# Designing a minibinder for the ribonuclease VapC32

A lone tryptophan sits among leucines on one face of VapC32, a bacterial ribonuclease. That face is the target of a 77-residue minibinder made of a long N-terminal loop and two helices. All the structures here are computer predictions, and each outcome is computed from the modelled interface, not measured.

Target sequence: MVLVDTSVWIDHLRSSNTTLTTLLNDGEAAIHPFIIGELACGNLKNRKEILSLLHALPHIDKADDDEILFFIEKHKLMGLGIGLIDIHLLASCKLGNAQLFTRDKRLRQAAEHLEVSIS

Starting binder: NYDLTEADLQPSEDDKGFSPEDKARLKEMRKELKEFQKFAREREAAGDDSAAGRRRFRRGQKKMSRLLLFMMSLQRQ

The binder's second helix lies across target W9, L24 and L53, while its loop reaches target K45, N46 and S52. Each design makes substitutions in the best binder so far, called the parent sequence, and replaces it only by outranking it.

Design 1. L69N and M71L alter the second helix, where L69 touches target T21 and L24, and M71 touches target N46 and E49. Predicted affinity is higher, and both substitutions enter the parent sequence. N69 keeps L24 and hydrogen-bonds to target H12, while L71 adds target I50. The new polar partner, closer hydrophobic packing, or both may be responsible.

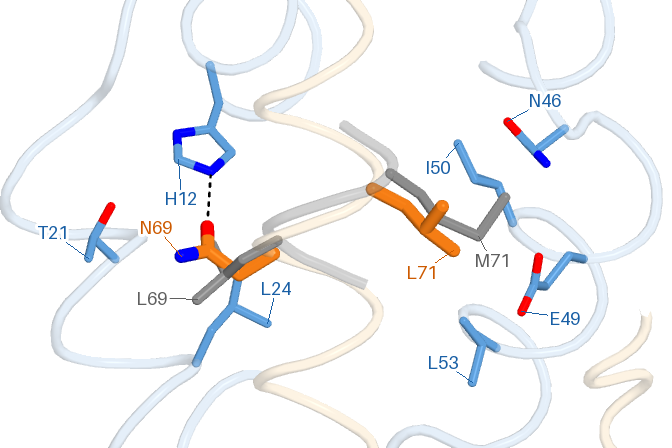
L69N and M71L near target H12, L24, E49 and I50, with old side chains gray, new ones orange and target residues blue. Here and below, any dashes link polar atoms that lie close in one sampled model; the description keeps to bonds found in a majority of the models.

Design 2. In the loop, L9M replaces a leucine resting on target L53, and D15N an aspartate hydrogen-bonded to target N46. The pair is predicted to be beneficial and is carried forward. M9 has no stable contact and N15 keeps the bond, so the local contacts offer little explanation. Elsewhere, binder Y2 moves to target L51 and S52, and binder M29 meets target E49.

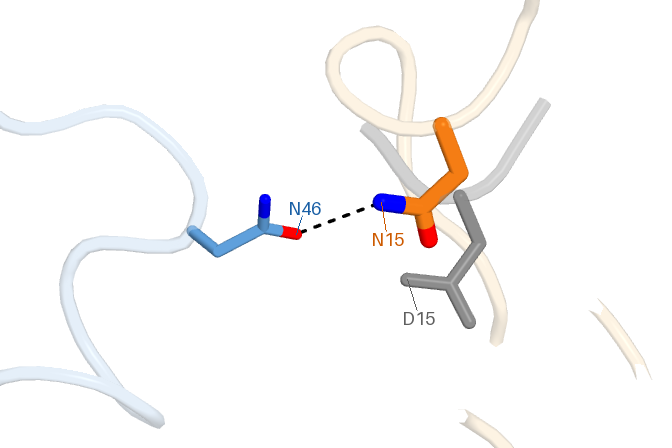
D15N beside target N46.

Design 3. L71M restores methionine against target N46, E49 and I50, while Q75L replaces a second-helix glutamine that hydrogen-bonds to target N46 and the K45 backbone. Predicted affinity is about the same, so the parent sequence stays. M71 trades E49 for target L53, and L75 touches K45, N46 and I50. Nonpolar contact may make up for the lost bonds.

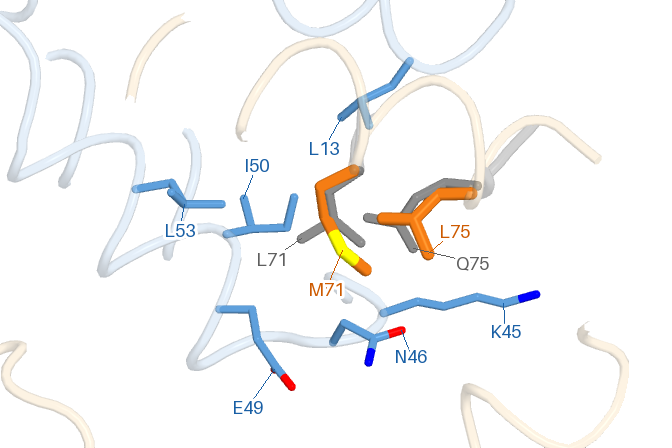
L71M and Q75L near target K45, N46, I50 and L53.

Design 4. A40R changes a first-helix alanine with no stable contact, and M72F a second-helix methionine nestled against target W9, H12, L13 and I50. The combination is predicted to be neutral and is not kept. R40 bonds to the backbone of target H55. F72 keeps the same neighbours, suggesting that this patch accepts either large hydrophobic side chain.

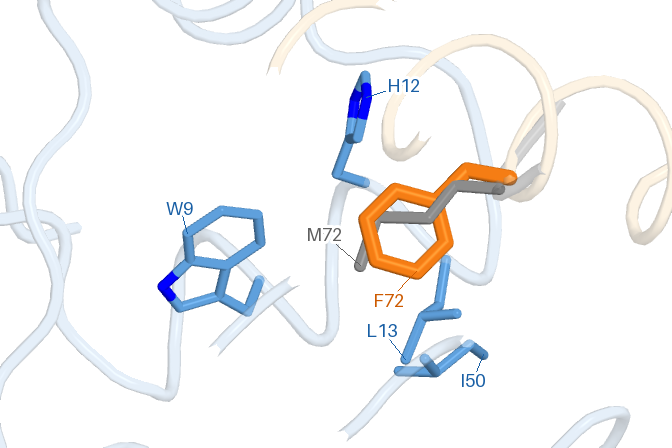
M72F among target W9, H12, L13 and I50.

Design 5. M64Y and R76E both fall in the second helix. M64 touches target L53 and A56, while R76 hydrogen-bonds to target H12 and lies along R14, S15 and S16. Predicted affinity is much lower. Y64 keeps its partners, but E76 gives up H12 and R14 and bonds to S16. Losing H12 is a plausible cause, though the tyrosine's bulk may contribute.

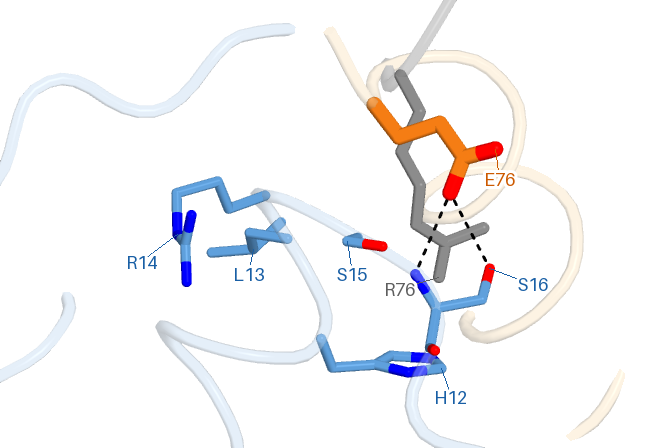
R76E beside target H12, R14, S15 and S16.

Design 6. M72F and Q75L now come together, changing the methionine beside target W9 and the glutamine bonded to target K45 and N46. Predicted affinity hardly moves, and neither is adopted. F72 preserves the methionine's contacts and L75 leans on target K45 and I50, again suggesting some freedom at these positions.

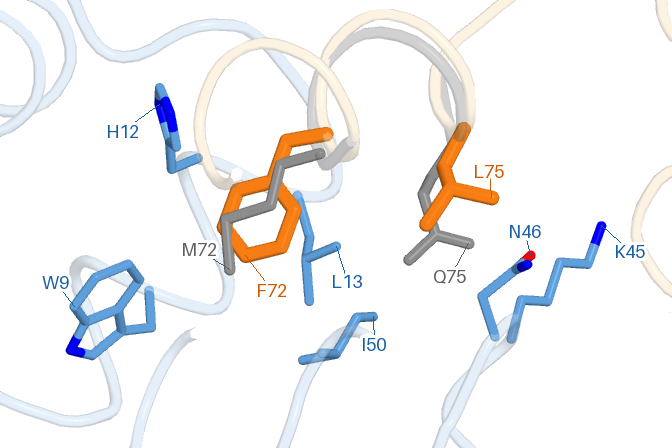
M72F and Q75L near target W9, H12, K45 and I50.

Design 7. F36I replaces a first-helix ring touching target A56, and L71N the leucine against target N46, E49 and I50. Together they are predicted to be strongly deleterious. I36 loses contact, while N71 stays by I50 and hydrogen-bonds to N46 and E49. Those bonds may not repay the cost of taking an amide out of water, and the missing ring may matter too.

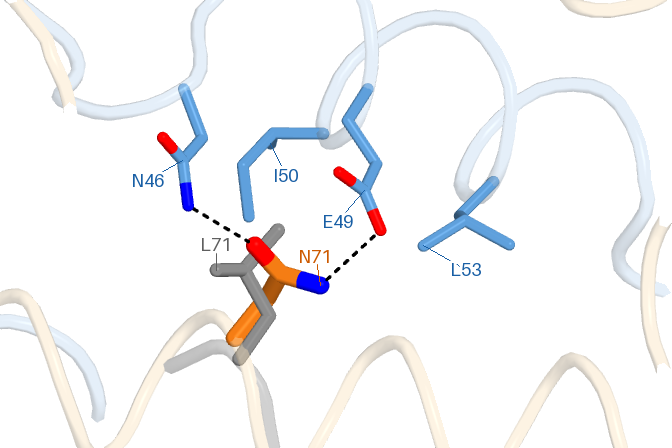
L71N near target N46, E49 and I50.

Design 8. Q37Y changes a first-helix glutamine that grazes target S52, and L68M a second-helix leucine seated among target W9, L53, L54 and L57. Predicted affinity is lower. Y37 bonds to the S52 backbone, while binder Y2 loses its own bond to S52. M68 swaps L57 for target L24. Either competition for S52 or a poorer hydrophobic fit could be the cause.

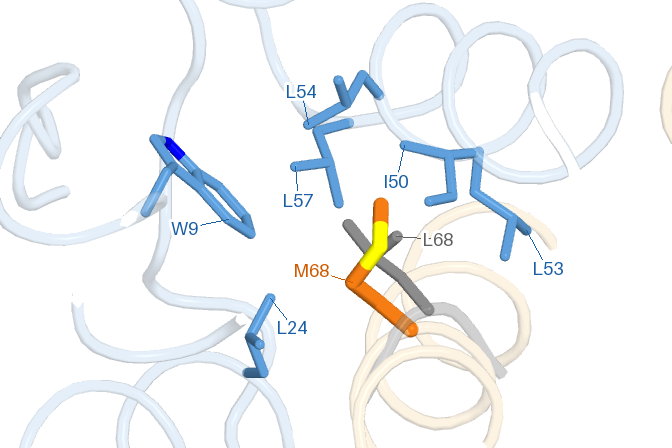
L68M among target W9, L24, L53, L54 and L57.

Design 9. D14S alters a loop aspartate that touches target K45 and bonds to the N46 backbone, and F36V removes the ring beside target A56. The result is a large fall in predicted affinity. S14 bonds to N46 but loses K45, and V36 makes no stable contact. As in design 7, a smaller residue at 36 may lack reach, although neither design isolates it.

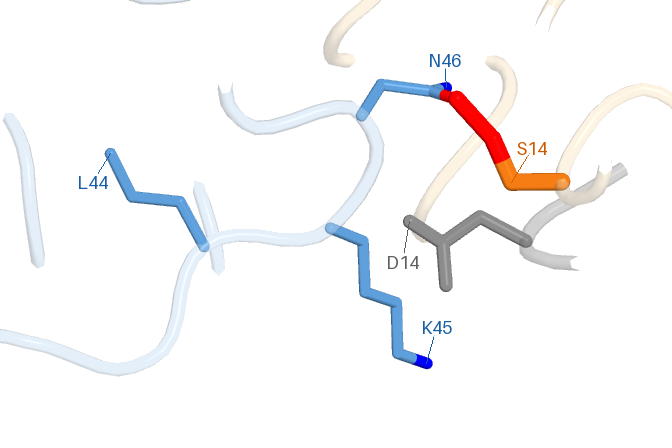
D14S beside target L44, K45 and N46.

Design 10. D8T replaces the loop's salt-bridge partner for target K48, and S65V a second-helix serine bonded to the backbone of target L24. Predicted affinity is far lower. The binder shifts on the target, T8 only brushes target E49, and V65 touches L24 with no hydroxyl to offer. The lost polar interactions may have helped position the binder.

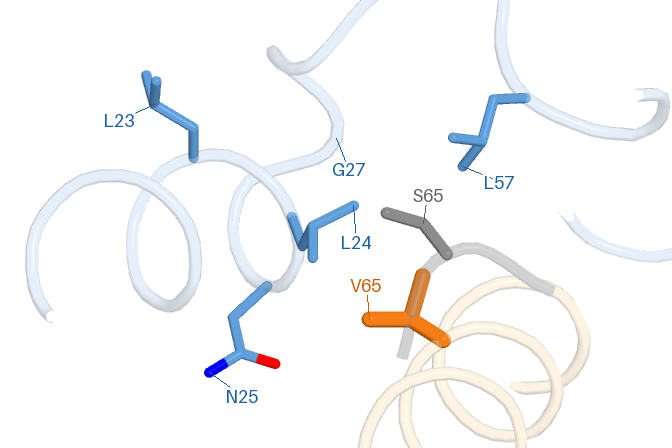
S65V near target L23, L24 and N25.

Design 11. L71F enlarges the residue against target N46, E49 and I50, and Q75P replaces the glutamine bonded to target K45 and N46. This pair is predicted to be deleterious. F71 exchanges I50 for target L53, and P75 scarcely reaches K45. Proline cannot make the glutamine's bonds and may also distort the end of the helix.

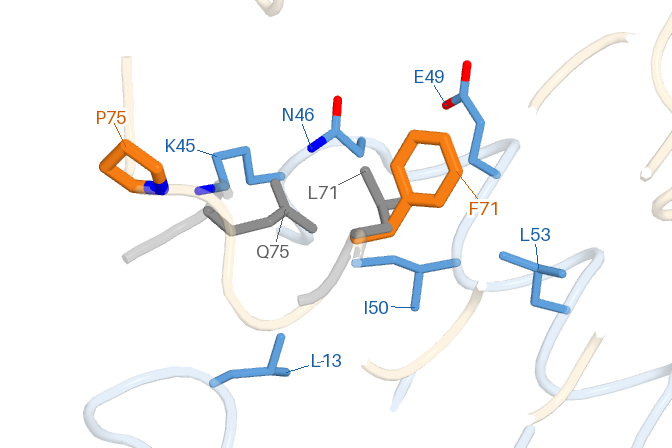
L71F and Q75P near target K45, N46, E49 and L53.

Design 12. K62Y changes a second-helix lysine at the fringe of target D26 and G27, and L68F the leucine among target W9, L53, L54 and L57. The predicted effect is neutral, leaving the parent sequence in place. Y62 bonds to the backbone of target N25. F68 leaves L57 and spreads to target H12, L24 and I50, but binder L71 and M72 lose contacts, so the ring may simply take over its neighbours' space.

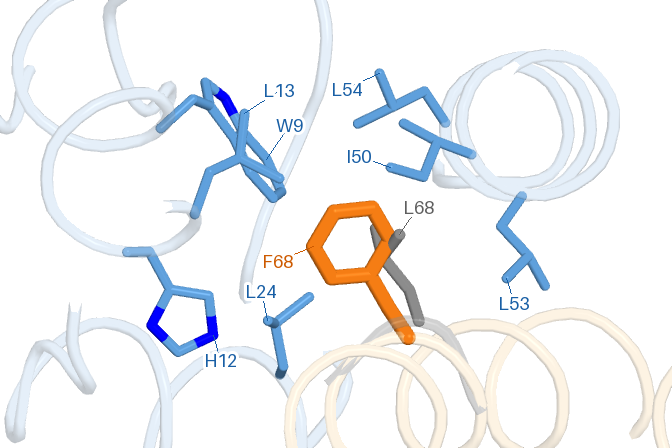
L68F among target W9, H12, L24, I50 and L53.

Design 13. L33I alters a first-helix leucine lying on target S52 and L53, and R66Q a second-helix arginine against target N25. Predicted affinity drops sharply. Q66 keeps N25 and bonds to its backbone, but I33 loses its hold, and binder Y2 leaves target L51, S52 and H55. Leucine's shape may matter here, since isoleucine is just as large but branches nearer the backbone.

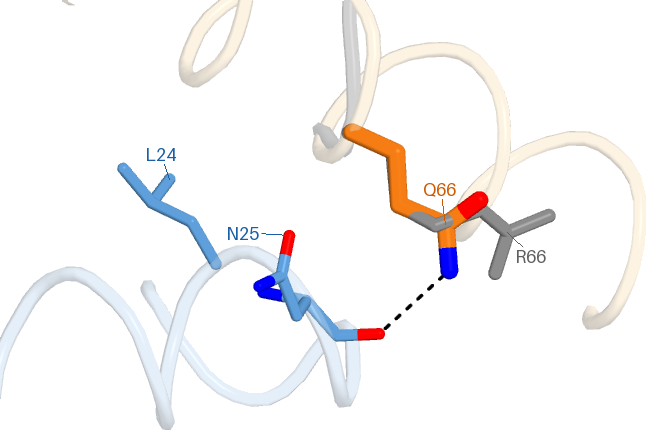
R66Q beside target L24 and N25.

Design 14. L71R puts a charge where leucine meets target N46, E49 and I50, and M72F again replaces the methionine by target W9. Predicted affinity is lower. R71 forms a salt bridge with E49 but loses I50, and binder D14 and N15 lose their bonds to N46. Since F72 keeps its contacts and appears in neutral designs, arginine is the likelier cause.

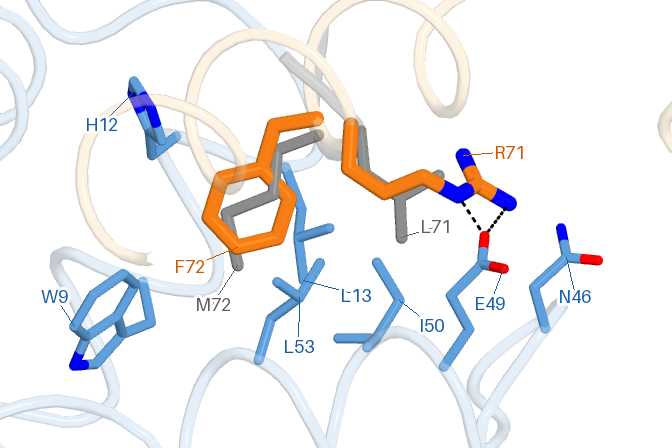
L71R and M72F near target W9, N46, E49 and I50.

Design 15. L33Y and R76Y replace the leucine on target S52 and L53 and the arginine bonded to target H12. They are predicted to be strongly deleterious. Y33 hydrogen-bonds to S52, and Y76 to the backbones of target H12, L13 and R14, so their own contacts do not explain the result. Binder N15, M29 and F36 lose contacts, perhaps because the rings disturb the wider fit.

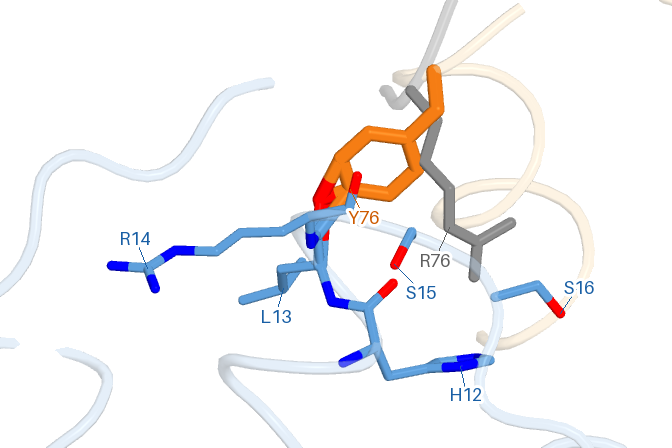
R76Y beside target H12, L13, R14 and S15.

Design 16. L4A and D8A trim loop residues that touch target K48, with D8 forming a salt bridge. Predicted affinity falls. Neither alanine holds a contact, and binder Y2 slips from target L51, S52 and H55, suggesting that the hold on K48 steadies the start of the loop.

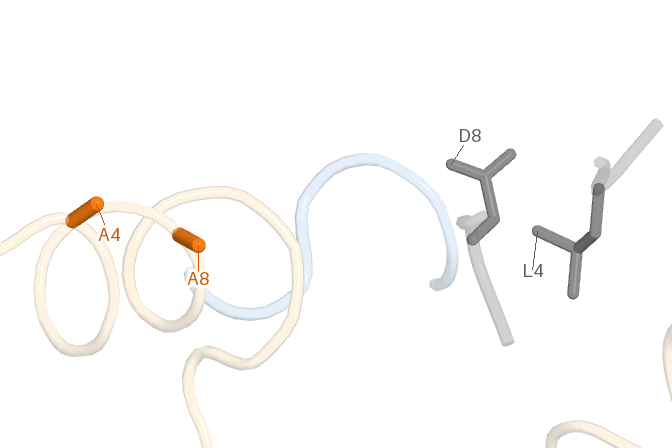
L4A and D8A, with the old binder overlaid on the new pose and no target residue near enough to draw.

Design 17. L26G removes a first-helix side chain that skims target N46, and R76V shortens the arginine spanning target H12, R14, S15 and S16. The substitutions are predicted to be deleterious. G26 has no stable contact, V76 retains only S15, and binder R30 loses its salt bridge to target E49. Valine probably lacks reach, and glycine may loosen the helix.

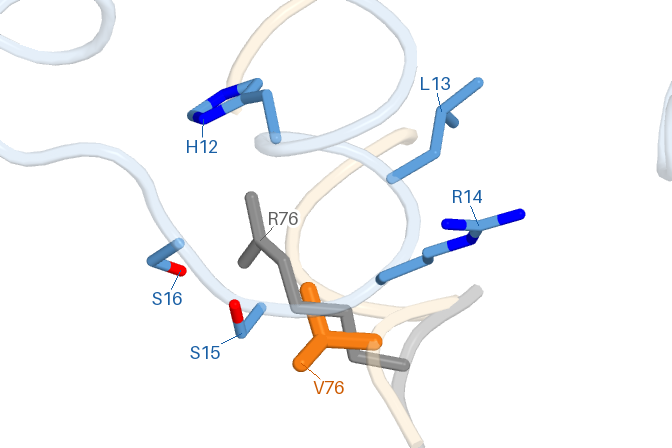
R76V near target H12, R14, S15 and S16.

Design 18. R30N replaces the first-helix arginine paired with target E49, and Q61L a second-helix glutamine that bonds to the backbone of target A56 and touches P58. Predicted affinity is much lower. Both new residues make only glancing contact and the binder shifts, its N-terminus moving to target T6, S7 and I10. One or both of the lost polar interactions likely help set its orientation.

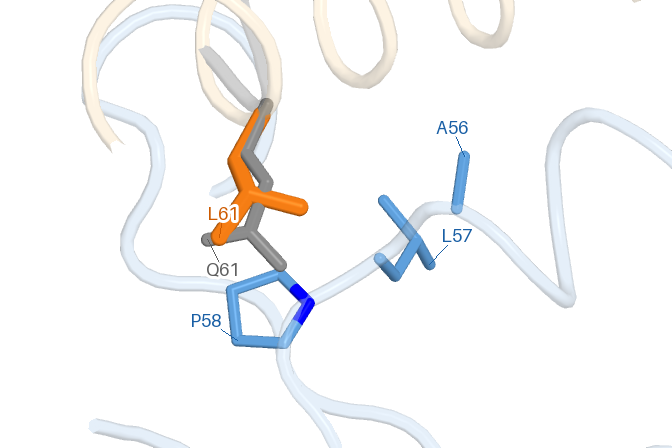
Q61L beside target A56, L57 and P58.

The best overall is design 2, which carries L9M, D15N, L69N and M71L. Its predicted affinity is much higher than the starting binder's, and its interface is modelled with confidence.

Final binder: NYDLTEADMQPSEDNKGFSPEDKARLKEMRKELKEFQKFAREREAAGDDSAAGRRRFRRGQKKMSRLLNFLMSLQRQ

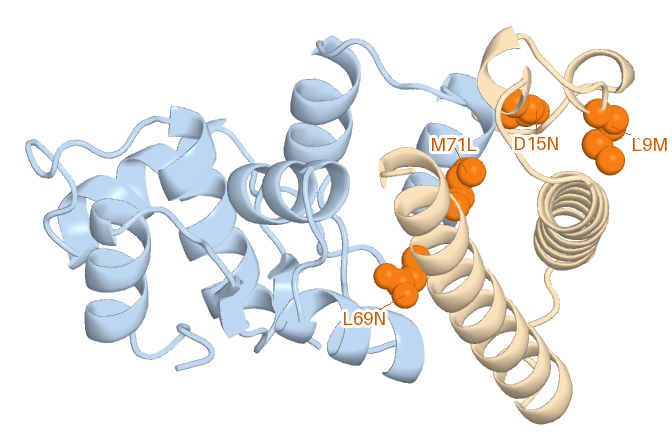
The final complex, with the target pale blue, the binder pale orange and side chains that differ from the start as orange spheres.

Because substitutions come in pairs, what VapC32 wants at any one position is an inference. The predictions favor a hydrophobic centre on the binder's second helix, covering target W9, I50 and L53: leucine or phenylalanine at 68, leucine or perhaps methionine at 71, and methionine or phenylalanine at 72. Binder L33 and F36 extend this surface toward target S52 and A56, and position 75 accepts glutamine or leucine.

Around that centre, the predictions favor polar side chains with specific partners: binder N69 and R76 with target H12, D8 with target K48, R30 with target E49, D14 and N15 with target N46, and Q61 and S65 with the target backbone. They disfavor designs that shrink F36, replace L33 or R76, put asparagine or arginine at 71 or proline at 75, or strip away these salt bridges and backbone bonds. A new hydrogen bond seldom seems to make up for disturbing the fit around it.